Client: My target is a bacterial uracil-DNA glycosylase-like domain-containing protein: MNLRLYFQYMNAFPSTKKILLVGEAPGHKGCGVTGIPFTSGAAFQDGQHPLLQQLNSQISLPYVESENTATIVWEYLYAKENTPLFWNSFPFHPHPESTQATNRAPTNDEIDEGVRYLREIREWYRPDVVASVGWKGMRGLSKAFPGENFLYIRHPSFGGKRDFISGMENVI

The starting design is an 82-residue minibinder: MSKIKEFIEVAREAIKNPQKNGVYLVKDLQKLLQLGKAEGVSLEKIEEIMKNDPRIAIKLLAKDMKGATEEDVKEVEEIVKQ

Predicted starting complex, target first:
Amino acid sequence: MNLRLYFQYMNAFPSTKKILLVGEAPGHKGCGVTGIPFTSGAAFQDGQHPLLQQLNSQISLPYVESENTATIVWEYLYAKENTPLFWNSFPFHPHPESTQATNRAPTNDEIDEGVRYLREIREWYRPDVVASVGWKGMRGLSKAFPGENFLYIRHPSFGGKRDFISGMENVI
Amino acid sequence: MSKIKEFIEVAREAIKNPQKNGVYLVKDLQKLLQLGKAEGVSLEKIEEIMKNDPRIAIKLLAKDMKGATEEDVKEVEEIVKQ
Repeated sequence: MNLRLYFQYMNAFPSTKKILLVGEAPGHKGCGVTGIPFTSGAAFQDGQHPLLQQLNSQISLPYVESENTATIVWEYLYAKENTPLFWNSFPFHPHPESTQATNRAPTNDEIDEGVRYLREIREWYRPDVVASVGWKGMRGLSKAFPGENFLYIRHPSFGGKRDFISGMENVI
Repeated sequence: MSKIKEFIEVAREAIKNPQKNGVYLVKDLQKLLQLGKAEGVSLEKIEEIMKNDPRIAIKLLAKDMKGATEEDVKEVEEIVKQ
């Protein structure tokens, strides 16, 4: 599974600061295809980022799609000293594939499952900084870690590119 | 302090407090949502509001809070312009 390779390579990837960024849910053209949050197949093909270059020969893609969010994120991260570990608050069921995904609210069990994974990832990765990307990432963090204070960074979609980049300068 | 007055104070801190760099504290945004809910903003409306940038969301919450006067809403609108 591409996700296990992603975690393996992120754990080994050189950084001066460990950053966990928590997003909303898988995008059907990006994470829905790659299994890696905020990452599209096109980001691997355009492959300037060293992490993506290392992963490229090891991952499996059924097809290649482009996603605007993934393009913005990985173009920004090129040449940055640190690369965040990405995660989604609802990593699995609500958006499994683009053509089959439906817009529905997650059940309480799905929310609890997402919260459990988020706690496990933070414990394993031990980030120096945790931030949400967007409101649903904030919701996931607040449920998983009540009473803790995190940064909120604007999601890059829907005209949010500039604010995303500005917010990222506070954590990168 | 009334919930709308508390909302206004939290909104002021939320806008000021990442030094205008495009970041917010999650705790501030969560408190604003809680105050909106406490003042009658439905969960369905909150989900719709959460599709917006935080500055827009803060304004929309204030408009739907039962305790908000026109002056309160104007004050929030000025805060989110900063």

How does it sit?

Consultant: All structures and binding effects here are computed and would need experiments to confirm them. The binder's Tyr24 and Val26 form backbone hydrogen bonds with target Tyr152 and Phe150, along a strand edge. Binder helix 2 covers target Met138, while helices 2, 3 and 4 surround target Trp135. Binder Glu47 and Asp53 form salt bridges with target Arg139 and Arg154.

Client: The first trial gives the binder asparagine in place of Val23, alanine in place of Gln30 and arginine in place of Lys51. Beneficial, detrimental or neutral?

Consultant: Predicted beneficial, making this the current lead. Loop residue Val23 only rests against the target, whereas Asn23 hydrogen-bonds to target Asn170 and the backbones of Tyr152 and Gly167. Ala30 keeps target Met138 but loses Ser142. Arg51, on helix 3, newly meets target Phe158 and bonds through its backbone to target Arg154. These gains may outweigh losses such as Glu47's original salt bridge, though no replacement earns individual credit.

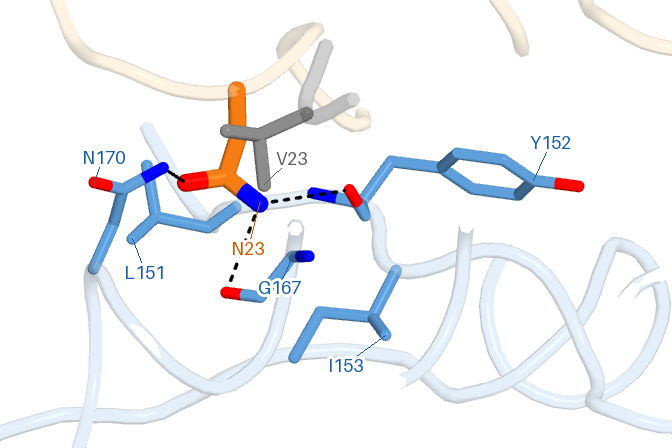
Asparagine (new, orange) in place of Val23 (old, gray), with target Tyr152, Gly167 and Asn170 in blue. In every panel, a dashed line is a polar contact in that particular model; the text goes by what most predictions agree on, which may be fewer bonds.

Client: Are threonine in place of Asn23, aspartate in place of Leu25 and lysine in place of Arg51 favourable or unfavourable?

Consultant: Strongly unfavourable, as modelled. Thr23 still bonds to target Asn170 but loses both bonds to the target backbone, and Lys51 has no steady contact. Asp25's new hydrogen bond to target Asn149 apparently cannot compensate.

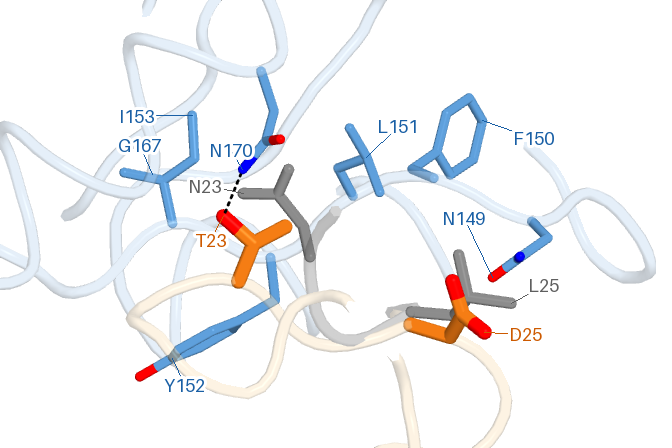
Threonine in place of Asn23 and aspartate in place of Leu25, with target Asn149, Tyr152 and Asn170.

Client: Do phenylalanine in place of Ala30, isoleucine in place of Leu43, valine in place of Ile46 and alanine in place of Asp53 improve on the current lead?

Consultant: No, a large predicted step backward, with no reliable placement. Phenylalanine may crowd target Met138, and valine may loosen Ile46's contact with target Trp135.

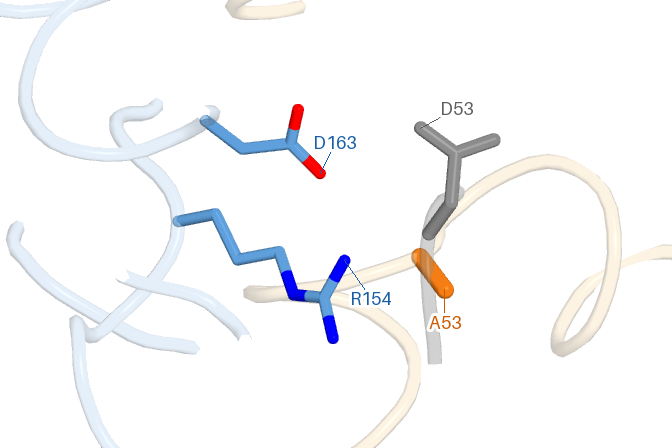
Alanine in place of Asp53, overlaid on the earlier pose, with target Arg154 and Asp163.

Client: How would you label phenylalanine in place of Tyr24?

Consultant: Strongly detrimental, by prediction. This loop residue keeps its backbone bond to target Tyr152 but stops packing against it, and binder Asn23 loses its bond there. The missing hydroxyl may help position the loop, though the contacts hardly explain so large a drop.

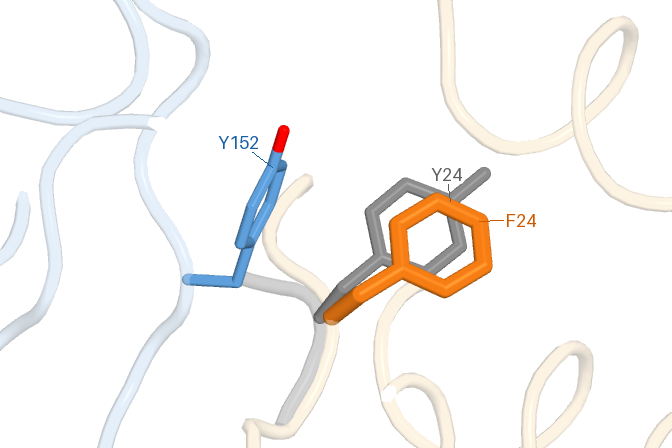
Phenylalanine in place of Tyr24, with target Tyr152.

Client: Is asparagine in place of Gly22 favourable?

Consultant: It is predicted to be unfavourable. Glycine grazes target Asn170, asparagine grazes target Asp163 and Ser166, and binder Ala30 loses target Met138. The loop may need glycine's backbone freedom.

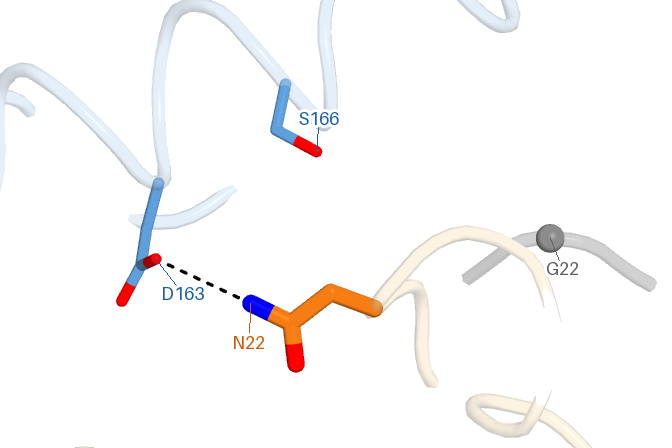
Asparagine in place of Gly22, with the old binder overlaid on the new pose beside target Asp163 and Ser166.

Client: Are tryptophan in place of Val26, arginine in place of Lys27, glutamate in place of Ala30 and threonine in place of Arg51 an improvement?

Consultant: No, a large computed setback, leaving the pose uncertain. Val26 nestles among target Met138, Phe150 and Tyr152, with Ala30 alongside. That largely hydrophobic patch may tolerate neither tryptophan's bulk nor glutamate's charge.

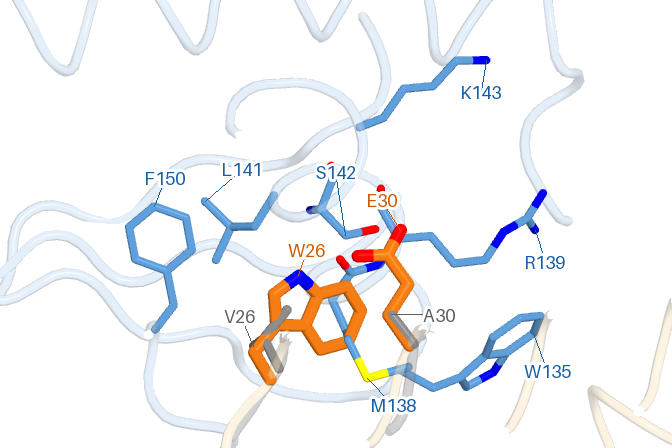
Tryptophan in place of Val26 and glutamate in place of Ala30, overlaid on the earlier pose, with target Met138 and Phe150.

Client: Which label fits arginine in place of Leu29, methionine in place of Leu43 and tyrosine in place of Arg51?

Consultant: Severely detrimental in the prediction, with no dependable arrangement. Leu29, on helix 2, lies against target Met138 and Tyr152, where burying a charge could be costly. Arg51's contacts are also at risk.

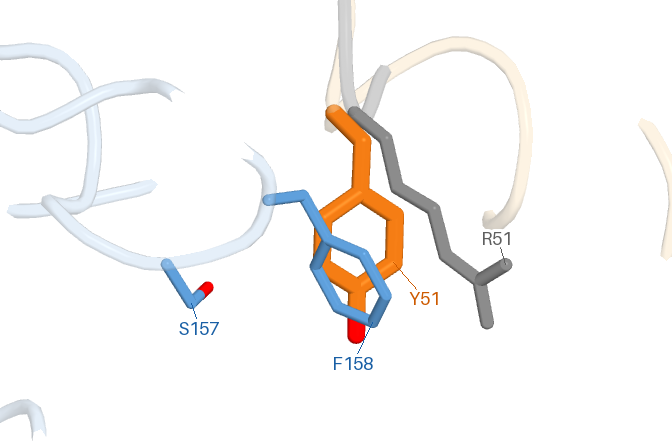
Tyrosine in place of Arg51, overlaid on the earlier pose, with target Ser157 and Phe158.

Client: Take leucine in place of Asn23, glycine in place of Val26, aspartate in place of Lys27 and tyrosine in place of Met50. Favourable or unfavourable?

Consultant: Predicted highly unfavourable, and the placement is unresolved. Leucine cannot make Asn23's side-chain hydrogen bonds, and glycine removes Val26's hydrophobic side chain. Either could contribute.

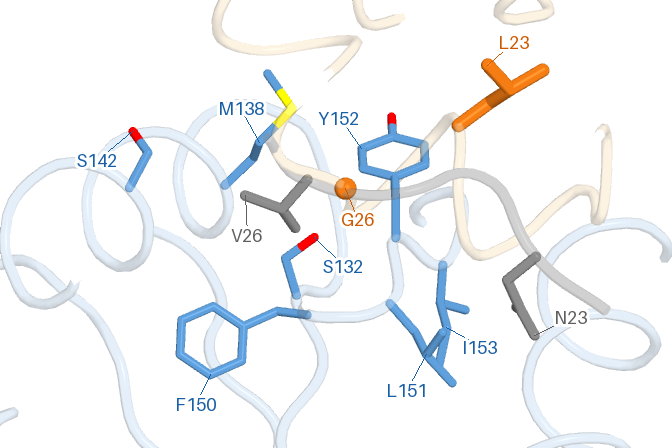
Leucine in place of Asn23 and glycine in place of Val26, overlaid on the earlier pose, with target Met138, Phe150 and Tyr152.

Client: Do asparagine in place of Lys27, lysine in place of Arg51 and glutamine in place of Asp53 improve matters?

Consultant: No, a large modelled step backward. Asn27 keeps target Asn149, adding a backbone bond, and Gln53 trades a like charge near target Asp163 for contact with target Arg154. However, Lys51 disengages, Asn23 loses its bond to target Gly167, and Ala30 leaves target Met138. Those losses probably dominate.

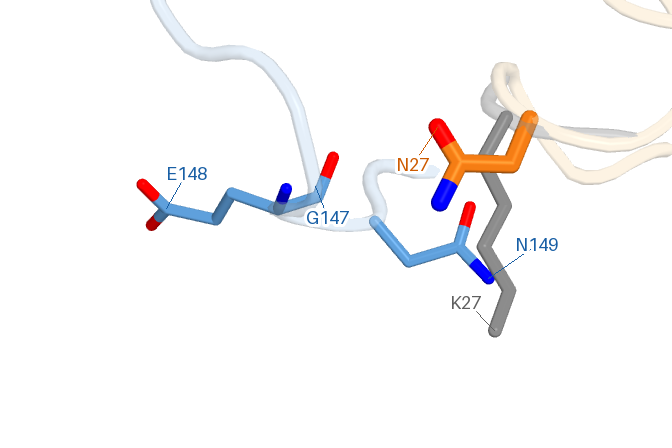
Asparagine in place of Lys27, with target Gly147, Glu148 and Asn149.

Client: Is aspartate in place of Glu47 beneficial, detrimental or neutral?

Consultant: Beneficial, as computed, and it becomes the current lead. Glu47, on helix 3, already touches target Trp135 and forms a salt bridge with target Lys136. Aspartate keeps both and adds a hydrogen bond to that tryptophan, suggesting that the shorter side chain positions its carboxylate better.

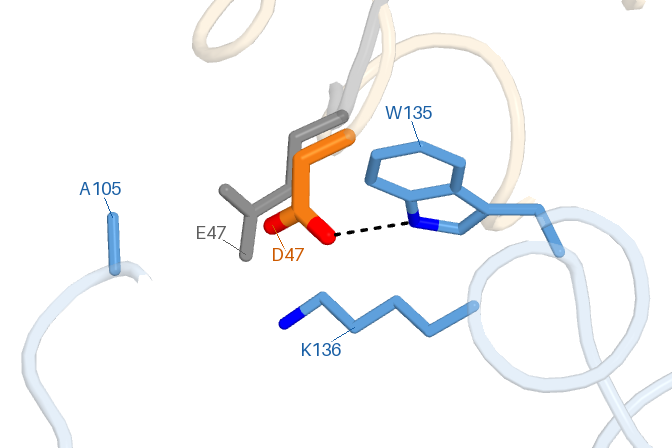
Aspartate in place of Glu47, with target Trp135 and Lys136.

Client: Are glutamine in place of Leu25, serine in place of Ala30, leucine in place of Glu39 and glutamate in place of Met50 favourable?

Consultant: They are predicted to be very unfavourable, with no trustworthy pose. Ala30 and Met50 cover target Met138 and Trp135 respectively, so polar replacements may suit those greasy surfaces poorly.

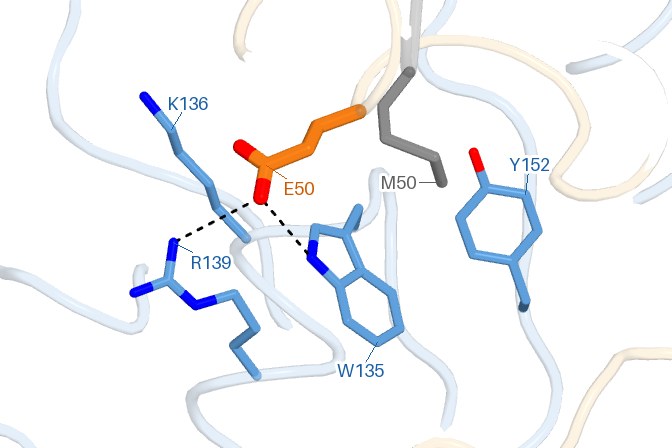
Glutamate in place of Met50, with target Trp135, Lys136 and Arg139.

Client: Do threonine in place of Val10, valine in place of Leu33, lysine in place of Glu48 and proline in place of Asp53 beat the current lead?

Consultant: Yes, a predicted improvement, and all four carry forward. Pro53 removes a negative charge near target Asp163, rests against target Arg154 and may stiffen its loop. Val33 largely withdraws from target Trp135 and Met138, while binder positions 10 and 48 make no steady contact. Proline is a plausible explanation, but it is not tested alone.

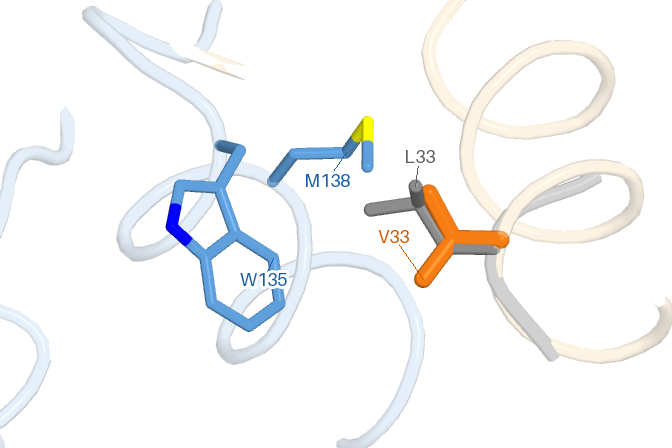
Valine in place of Leu33, with target Trp135 and Met138.

Client: What label does alanine in place of Met50 get?

Consultant: Neutral in the prediction, so methionine stays. Alanine still touches target Trp135, and binder Ile49 and Ala57 join it, though Asp47 loses its hydrogen bond there. Neighbours seem to compensate for the smaller side chain.

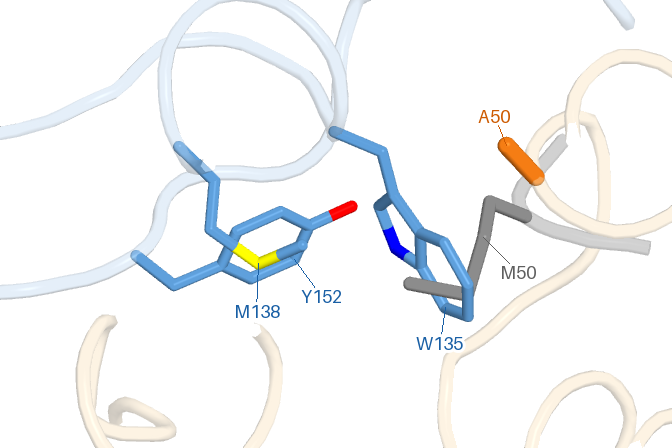
Alanine in place of Met50, with target Trp135, Met138 and Tyr152.

Client: Consider serine in place of Asn23, lysine in place of Tyr24, phenylalanine in place of Val26 and aspartate in place of Asn52. Favourable or unfavourable?

Consultant: Strongly unfavourable, as modelled, and the binder sits differently. Ser23 bonds to the backbones of target Glu148 and Phe150, Lys24 disengages, and Phe26 moves toward target Trp135. Asp52 gains hydrogen bonds, but they apparently cannot replace the lost backbone pairing along the target strand.

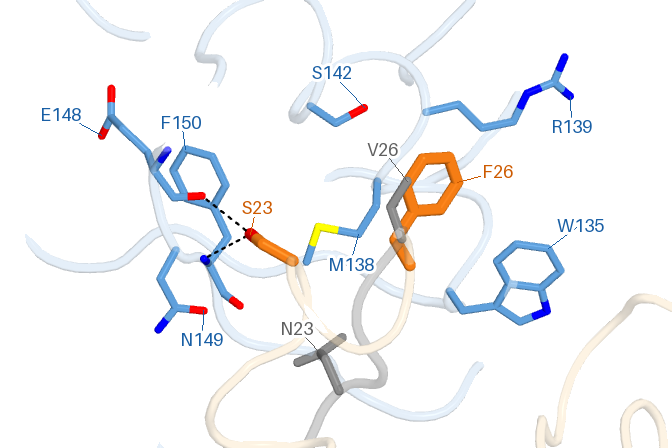
Phenylalanine in place of Val26 and serine in place of Asn23, with the old binder overlaid on the new pose beside target Trp135, Met138 and Phe150.

Client: Are serine in place of Asn23, phenylalanine in place of Leu25, aspartate in place of Met50 and tyrosine in place of Arg51 an improvement?

Consultant: No, a large predicted step backward, with a shifted pose. Ser23 keeps target Asn170 but loses the bonds to the target backbone. Asp50 leaves target Trp135 and approaches the like charge of target Glu24. These changes may outweigh Tyr51's new hydrogen bond to that glutamate.

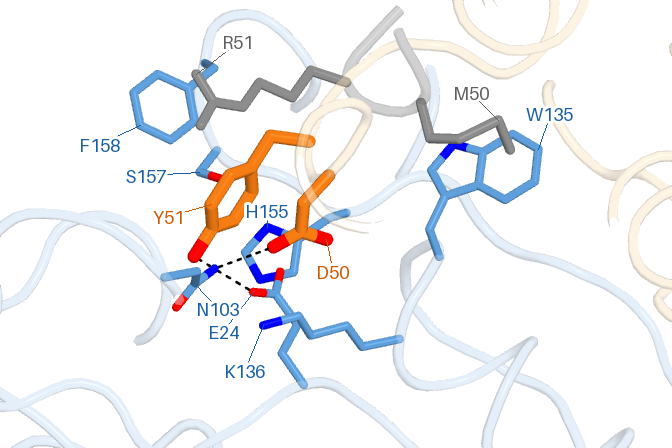
Tyrosine in place of Arg51 and aspartate in place of Met50, with target Glu24, Trp135 and Phe158.

Client: How would you label isoleucine in place of Leu43?

Consultant: Computed as neutral, so leucine remains. Both only graze target Arg139 from helix 3, which probably leaves room for a similar hydrophobic shape.

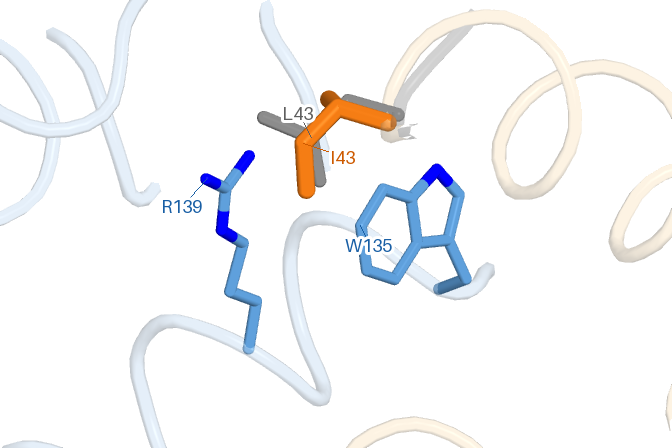
Isoleucine in place of Leu43, with target Trp135 and Arg139.

Client: Is proline in place of Asp47 favourable?

Consultant: It is predicted to be highly unfavourable, with no credible placement. Proline lacks the carboxylate that engages target Trp135 and Lys136, and it may distort helix 3.

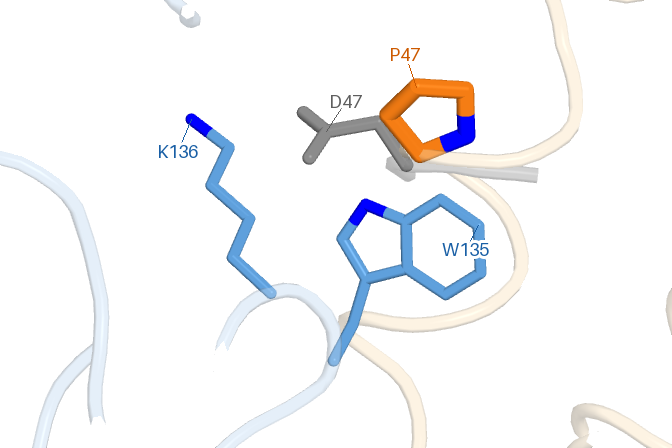
Proline in place of Asp47, with target Trp135 and Lys136.

Client: Does arginine in place of Tyr24 improve on the current lead?

Consultant: No, a large predicted setback, and the pose becomes unreliable. Tyr24's only steady contact here is its backbone bond to target Tyr152, which arginine could also make. Since phenylalanine fares poorly too, tyrosine itself may support the loop's shape.

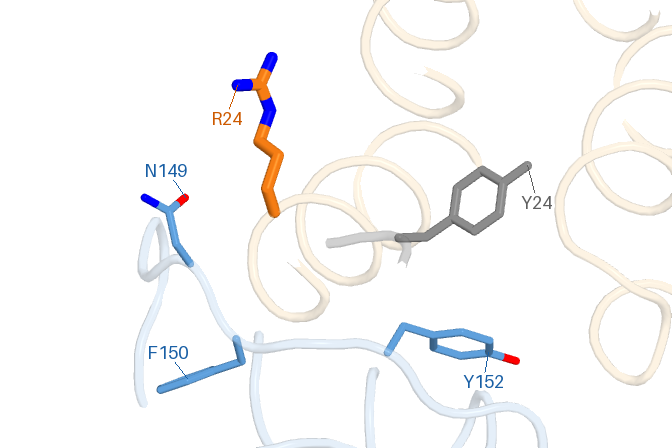
Arginine in place of Tyr24, overlaid on the earlier pose, with target Asn149, Phe150 and Tyr152.

Client: Which design is best overall?

Consultant: The one carrying Thr10, Asn23, Ala30, Val33, Asp47, Lys48, Arg51 and Pro53, predicted to be far better than the start: MSKIKEFIETAREAIKNPQKNGNYLVKDLAKLVQLGKAEGVSLEKIDKIMRNPPRIAIKLLAKDMKGATEEDVKEVEEIVKQ

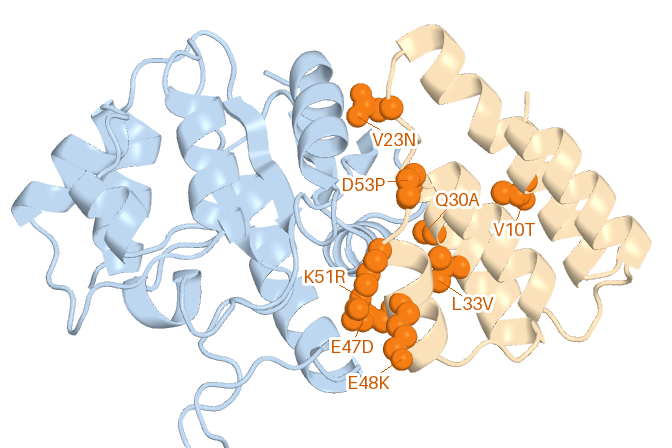
The final complex, with the target pale blue, the binder pale orange and side chains that differ from the start as orange spheres.

Client: What does this target want from a binder?

Consultant: The predictions favour backbone pairing with target Phe150 and Tyr152, supported by the binder's flexible Gly22, hydrogen-bonding Asn23 and tyrosine at 24. They favour modest nonpolar side chains at binder positions 26, 29 and 30 over target Met138. Around target Trp135, they prefer nonpolar binder residues at 46 and 50, with alanine sufficient at 50, and a short acid at 47 that also reaches target Lys136. Binder Arg51 and Pro53 appear to suit target Phe158 and Arg154, though that evidence comes from combined replacements.

They argue against disturbing binder positions 22 to 24 or putting proline at 47. More tentatively, they discourage bulky aromatics at 26 or 30 and charges at 29, 30 or 50.